# Mutating an antibody Fv against a YabP/YqfC family sporulation protein

The starting design is an antibody Fv modelled against the strands and adjoining loops of a YabP/YqfC family sporulation protein from Eubacteriales. Every structure and binding outcome here is predicted, and nothing is measured.

Target: MTQVHFYDQTCVHVDGYRQIVSFDTTQVLLRCKKNMLVIEGNALRIASFDEAEITVRGDIAAVRWKVEEAEKHA

Starting design: VH: QVQLQESGAELMKPGASVKLSCKTSGYDITEHIMEWLKQRPGHGLEWVGEIYPGYGYIKYNEKFKGRATFTADTSSNMAYMQLSSLTTEDSAIYYCARINTEGLYTDIYWGQGTSVTVSS VL: DIVMTQSPSSLSVSAGEKVTLSCKSSQSDLPEKLLKFLLAWYQQKPGQAPKLLIYGASTRYSGVPDRFTGSGSGTDFTLTISSVQAEDLAVYYCQNIIFSPKTFGAGTKLELK

Here is the predicted structure of the unmutated complex.
Amino acid sequence: MTQVHFYDQTCVHVDGYRQIVSFDTTQVLLRCKKNMLVIEGNALRIASFDEAEITVRGDIAAVRWKVEEAEKHA
Amino acid sequence: QVQLQESGAELMKPGASVKLSCKTSGYDITEHIMEWLKQRPGHGLEWVGEIYPGYGYIKYNEKFKGRATFTADTSSNMAYMQLSSLTTEDSAIYYCARINTEGLYTDIYWGQGTSVTVSS
Amino acid sequence: DIVMTQSPSSLSVSAGEKVTLSCKSSQSDLPEKLLKFLLAWYQQKPGQAPKLLIYGASTRYSGVPDRFTGSGSGTDFTLTISSVQAEDLAVYYCQNIIFSPKTFGAGTKLELK
């Protein structure tokens, strides 16, 4: 089960992610069990992580799920 | 067995567009990221970008923004890269590579590469 | 963009020699664990696609001989080949595998004297 905790507008802590897919200073993409979690903002950095938990700091603008698109063609 | 088979060599004129294909087998193309890479002699490897067909996620290297387009046809297990406004600097070998996103990300599978030659 | 700087650009060595290849990352504002996590080494022989050697800076991929050793501290990473063999003649690349754009170093060409 993935849990997302916000600490003010400067920190997001995610518990239960599977893989860091990619990141830069404006976006962090995490693979979770069924979906991707997208953290958007400015001056983003990964402050800490382990196999199940990750902390992202910066100016957090949005956190959204990107849902699997079954049978969709790109 | 996971396999990626890329399309054949292309001879192109400056200003044209080319569409390269990467046929996959042994996995569902929606399950993993497909990366595209460029290799010029003497310039090493360059990341063009990636597509995650199952999630509609596409990211381009800014250096190729507006010229590279990634698509996928999941019913035929085909991934495509189109590169427009070709110059001689686009002459390179282009690879597709599948990155594992549902386990060990180190299980990478590479195509054999497609040679593109752009000459005036 | 993270710049991956490899040195030397080429090496000429005799069989059996120990070699050390360098890769330096321009990104220093990340936790050291993440700097190591994003760092991979590849071997590319002529006419072939690259092959993964080392991931997470120091972990050998399955089937990679023990003579290949990756290490790193801060932003400075090395690939060491303890006793070079003829089949090790290749170009070696390091890569940042996560931070977009996912950049490669320019490569180090290993040649036999």

Numbering is sequential along each chain. In CDR-L3, light-chain Ile98 and Ser100 pair their backbones with target Phe23, while CDR-L1 covers target Phe23, Ile46 and Phe49. In CDR-H2, heavy-chain Tyr55 lies against target Asn35, Met36, Val67 and Glu68. Heavy-chain Lys59 and Glu102 form salt bridges with target Asp24 and Arg31, respectively.

Each candidate is built on and compared with the template, the best design so far.

## Heavy-chain Glu102Arg

Glu102Arg is predicted to leave binding about the same. This CDR-H3 charge reversal removes the salt bridge to target Arg31 and puts a positive charge near target Arg18. New packing of heavy-chain Ile33 on target Val21 may compensate. The template keeps Glu102.

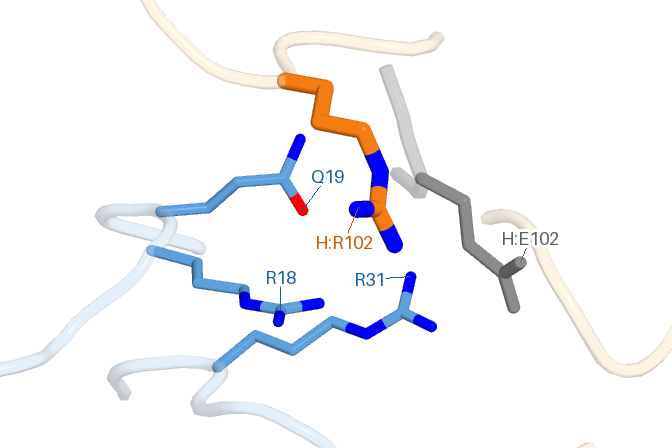
Heavy-chain Glu102Arg near target Arg18, Gln19 and Arg31, with the old side chain gray, the new one orange and target residues blue. Dashes in these pictures mark polar contacts in a single prediction; only those that persist from model to model count as bonds in the text.

## Light-chain Leu34Thr

Leu34Thr is expected to neither help nor hurt, and is dropped. In CDR-L1, leucine contacts target Phe23, Ile46 and Phe49. The pose shifts, and the smaller, polar threonine meets target Ser48 and Phe49, hydrogen-bonding to the latter's backbone, which may offset the lost hydrophobic contact.

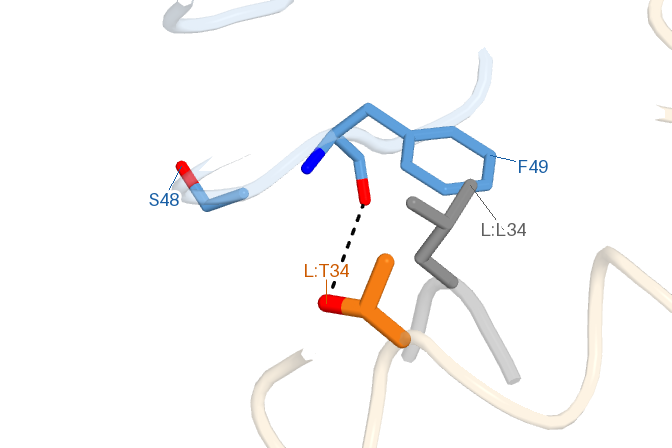
Light-chain Leu34Thr beside target Ser48 and Phe49.

## Heavy-chain Tyr57Arg and light-chain Ser100Ala

Together, Tyr57Arg and Ser100Ala are predicted to weaken binding, so neither is kept. In the template, Tyr57 rests on target Leu29 and Ser100 pairs with the backbone of target Phe23. The candidate cannot be placed reliably. A charge may suit the leucine surface poorly, but either mutation could be responsible.

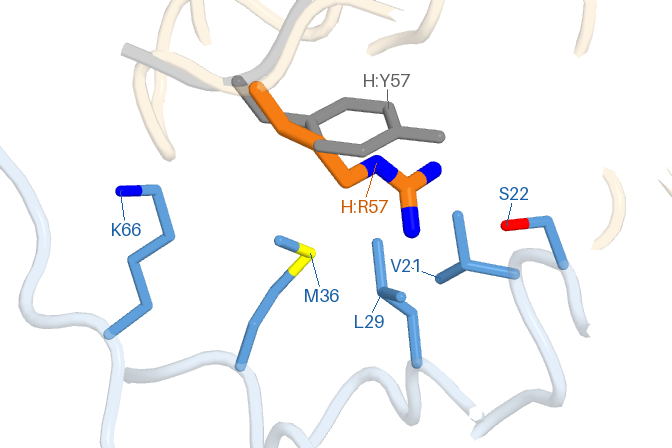
Heavy-chain Tyr57Arg laid onto the template's pose, near target Val21, Leu29 and Met36.

## Heavy-chain Gly56Leu

Predicted binding holds steady with Gly56Leu. The CDR-H2 glycine only grazes target Lys66 and Glu69, whereas leucine reaches target Glu69 and His73. These polar partners probably offer a hydrophobic side chain little, and Gly56 stays.

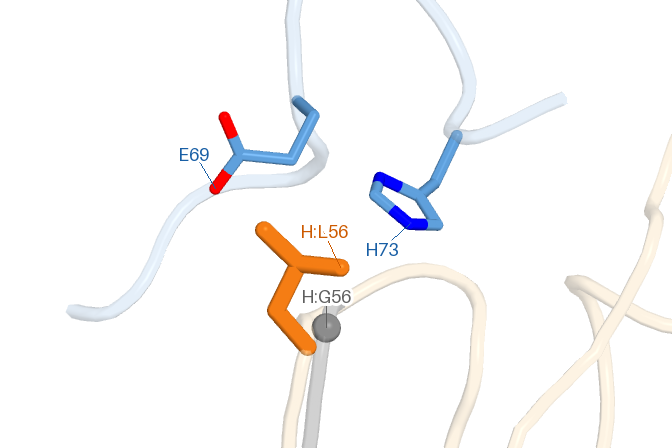
Heavy-chain Gly56Leu with target Glu69 and His73.

## Heavy-chain Gly54Lys

Gly54Lys makes no clear difference to predicted binding. Lysine retains the backbone hydrogen bond to target Glu69 and adds a salt bridge to target Glu68. Heavy-chain Tyr55 loses its hydrogen bond to target Arg31, possibly cancelling that gain. The template is unchanged.

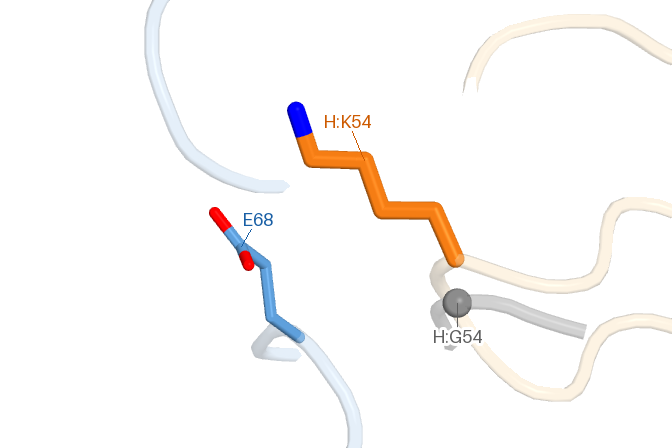
Heavy-chain Gly54Lys beside target Glu68.

## Light-chain Leu30Val

Leu30Val is expected to be neutral and is not adopted. The shorter valine gives up leucine's contact with target Phe23, suggesting that this CDR-L1 contact is dispensable, perhaps because other residues cover the same ring.

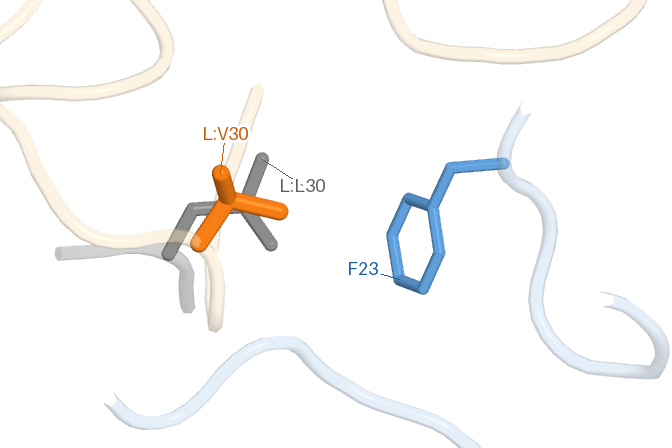
Light-chain Leu30Val near target Phe23.

## Heavy-chain Gly54Lys and Tyr55Phe

Combining Gly54Lys with Tyr55Phe is predicted to strengthen binding, and both enter the template. Without the hydroxyl, residue 55 loses hydrogen bonds to target Arg31 and the Lys34 backbone, but keeps its packing and extends it to target Arg31 and Lys66. Lys54 lies against target Glu68 and preserves the backbone bond to Glu69, although its charge approaches Arg31.

Since Gly54Lys alone is neutral, the gain likely comes from phenylalanine or from the pairing. This site appears to need the ring more than the hydroxyl.

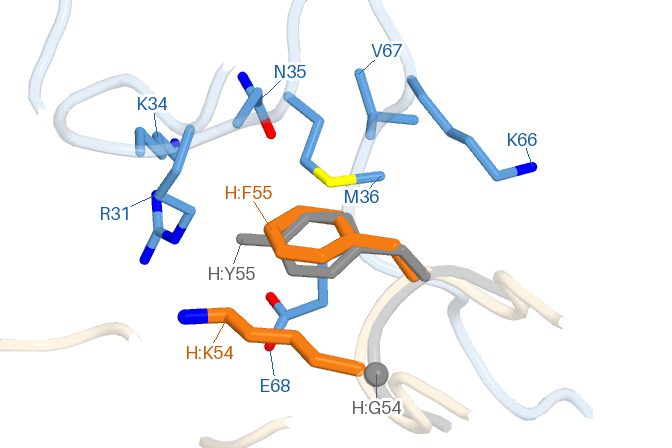
Heavy-chain Gly54Lys and Tyr55Phe among target Arg31, Asn35, Met36, Lys66 and Glu68.

## Heavy-chain Phe55Gln and Gly103Leu

Phe55Gln with Gly103Leu is expected to hurt badly, and both are discarded. No dependable pose emerges. Flexible, polar glutamine replaces a ring nestled against target Met36 and Val67, while leucine adds bulk where the CDR-H3 glycine just brushes target Gln19. Lost packing or a strained loop could each explain the result.

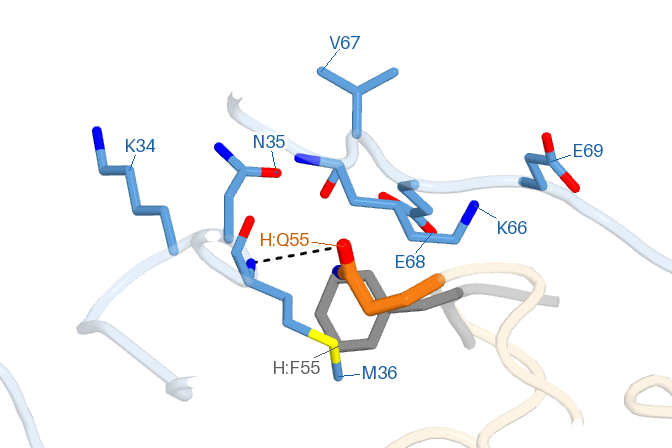
Heavy-chain Phe55Gln with target Asn35, Met36, Val67 and Glu68.

## Heavy-chain Tyr105Asn

Tyr105Asn is expected to help and joins the template. The CDR-H3 tyrosine by now scarcely reaches target Gln19, and asparagine has no steady partner, so the effect looks indirect. Heavy-chain Ile33 and Tyr52 gain contact with target Val21, and heavy-chain Lys54 no longer sits near the like charge of target Arg31, though some packing is lost elsewhere.

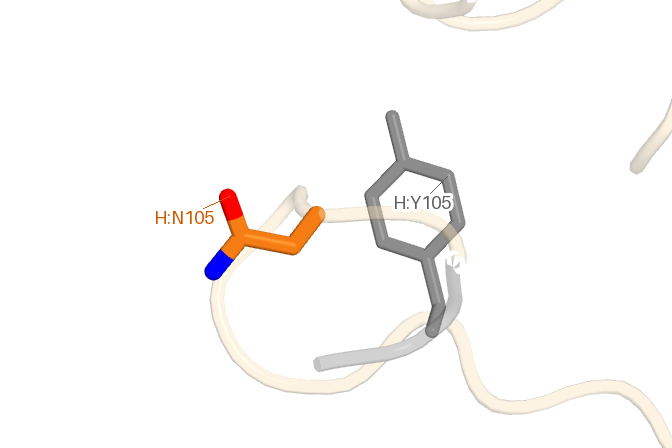
Heavy-chain Tyr105Asn, with no target residue close enough to draw.

## Heavy-chain Asn100Gln

Asn100Gln is predicted to weaken binding, so Asn100 stays. The longer amide turns a faint contact with target Gln19 into a hydrogen bond. However, target Arg31 loses its hydrogen bond with heavy-chain Tyr52 and its packing with heavy-chain Phe55, which may cost more than the new bond provides.

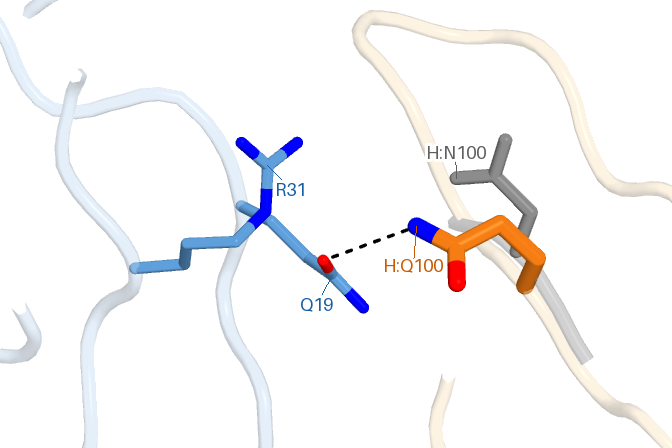
Heavy-chain Asn100Gln with target Gln19 and Arg31.

## Heavy-chain Tyr52Met

With Tyr52Met, predicted binding is essentially unchanged. Tyrosine contacts target Val21 and hydrogen-bonds to Arg31, whereas methionine settles against target Met36. A new salt bridge from heavy-chain Glu31 to target Arg31 may stand in for the lost bond. The template retains Tyr52.

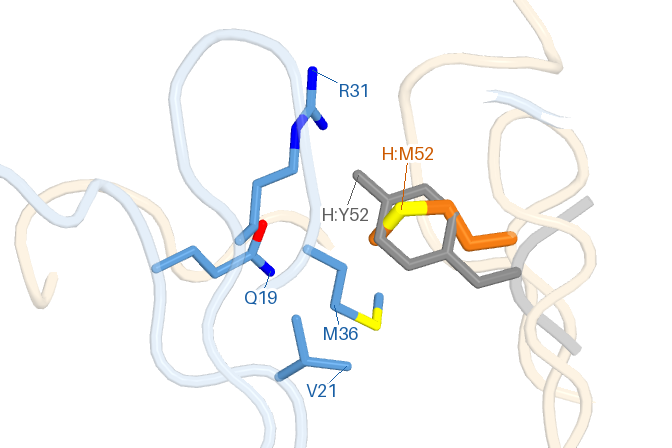
Heavy-chain Tyr52Met among target Gln19, Val21, Arg31 and Met36.

## Heavy-chain Leu104Thr and light-chain Phe37Leu

The pair Leu104Thr and Phe37Leu is expected to hurt and is set aside. Leu104 in CDR-H3 spans target Phe49, Asp50 and Glu51, but threonine holds none of them. Light-chain residue 37 still meets target Phe49, now without an aromatic ring. Thinner hydrophobic cover there is a plausible cause, though the mutations are not tested separately.

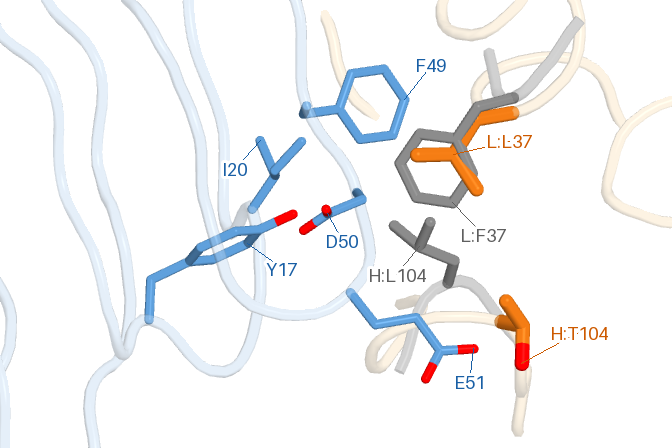
Heavy-chain Leu104Thr and light-chain Phe37Leu near target Phe49, Asp50 and Glu51.

## Light-chain Pro31Ala

Little change in binding is predicted for Pro31Ala. The CDR-L1 proline rests on target Ala47, while alanine only skims target Ile46 and Ala47. Neither that packing nor proline's rigidity seems essential, but the template stays as it is.

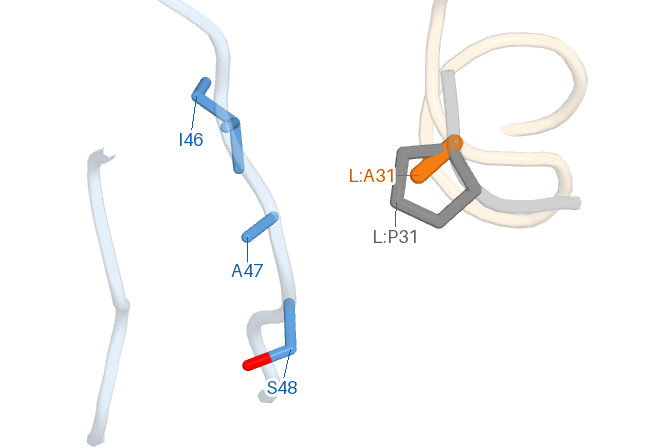
Light-chain Pro31Ala beside target Ile46, Ala47 and Ser48.

## Light-chain Ile98Leu

Ile98Leu is predicted to strengthen binding and is carried forward. Both residues pack against target Phe23 and pair with its backbone, but leucine exchanges contact with target Ser22 for the hydrophobic Ile20. Branching farther from the backbone may fit this surface better. Heavy-chain Glu50 also gains a hydrogen bond to target Ser22.

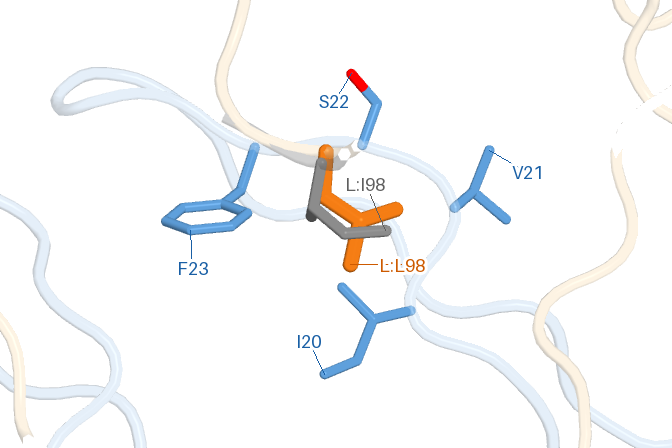
Light-chain Ile98Leu along target Ile20 through Phe23.

## Heavy-chain Tyr57Met and light-chain Leu98Ile

Tyr57Met with the reversion Leu98Ile is predicted to weaken binding sharply. Methionine keeps contact with target Leu29 but trades Met36 for Val21. Residue 98 loses target Ile20 and its backbone bond to Phe23, and the salt bridge from heavy-chain Lys59 to target Asp24 disappears. The reversion probably explains part of the drop, and losing the tyrosine ring may add to it. Neither is kept.

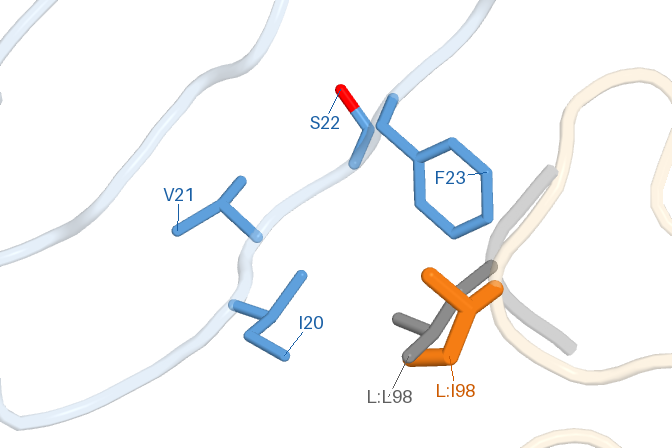
Light-chain Leu98Ile along target Ile20 through Phe23.

## Heavy-chain Glu31Asp

Glu31Asp is expected to have no real effect, and Glu31 remains. Neither acidic side chain makes steady contact with the target from this CDR-H1 position.

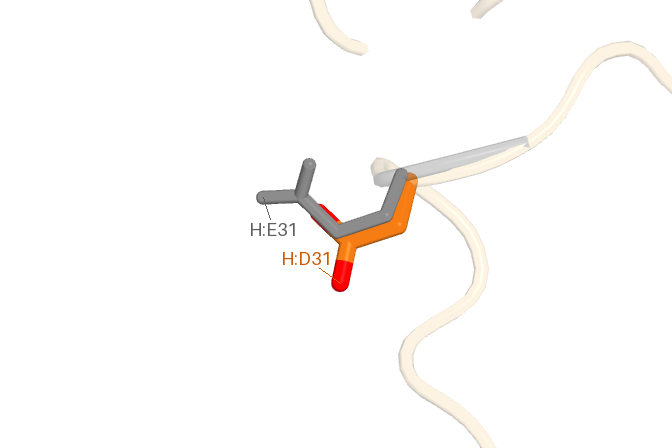
Heavy-chain Glu31Asp, with no target residue close enough to draw.

## The final design and what the target favors

The best design carries heavy-chain Gly54Lys, Tyr55Phe and Tyr105Asn with light-chain Ile98Leu, and is predicted to bind far more strongly than the start.

Final design: VH: QVQLQESGAELMKPGASVKLSCKTSGYDITEHIMEWLKQRPGHGLEWVGEIYPKFGYIKYNEKFKGRATFTADTSSNMAYMQLSSLTTEDSAIYYCARINTEGLNTDIYWGQGTSVTVSS VL: DIVMTQSPSSLSVSAGEKVTLSCKSSQSDLPEKLLKFLLAWYQQKPGQAPKLLIYGASTRYSGVPDRFTGSGSGTDFTLTISSVQAEDLAVYYCQNILFSPKTFGAGTKLELK

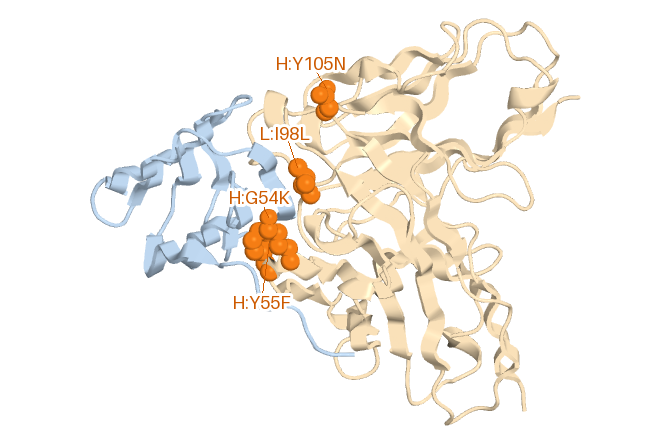
The final complex, with the target pale blue, the binder pale orange and side chains that differ from the start as orange spheres.

The predictions favor a binder that pairs backbones with target Phe23 through light-chain positions 98 and 100, with leucine at 98 reaching target Ile20. They also favor hydrophobic cover on target Phe49 from heavy-chain Leu104 and light-chain Phe37, and rings at heavy-chain 55 and 57 around target Met36 and Leu29, although these preferences rest on paired mutations. Heavy-chain Glu50 and Lys59 supply polar partners for target Ser22 and Asp24.

In heavy-chain CDR-H3, asparagine is preferred to tyrosine at 105 and to glutamine at 100. Light-chain 30, 31 and 34 and heavy-chain 31, 52, 56 and 102 tolerate the mutations tried. The predictions argue against replacing the central rings with polar or flexible side chains, thinning the cover on target Phe49, or adding a polar bond at the expense of neighboring contacts.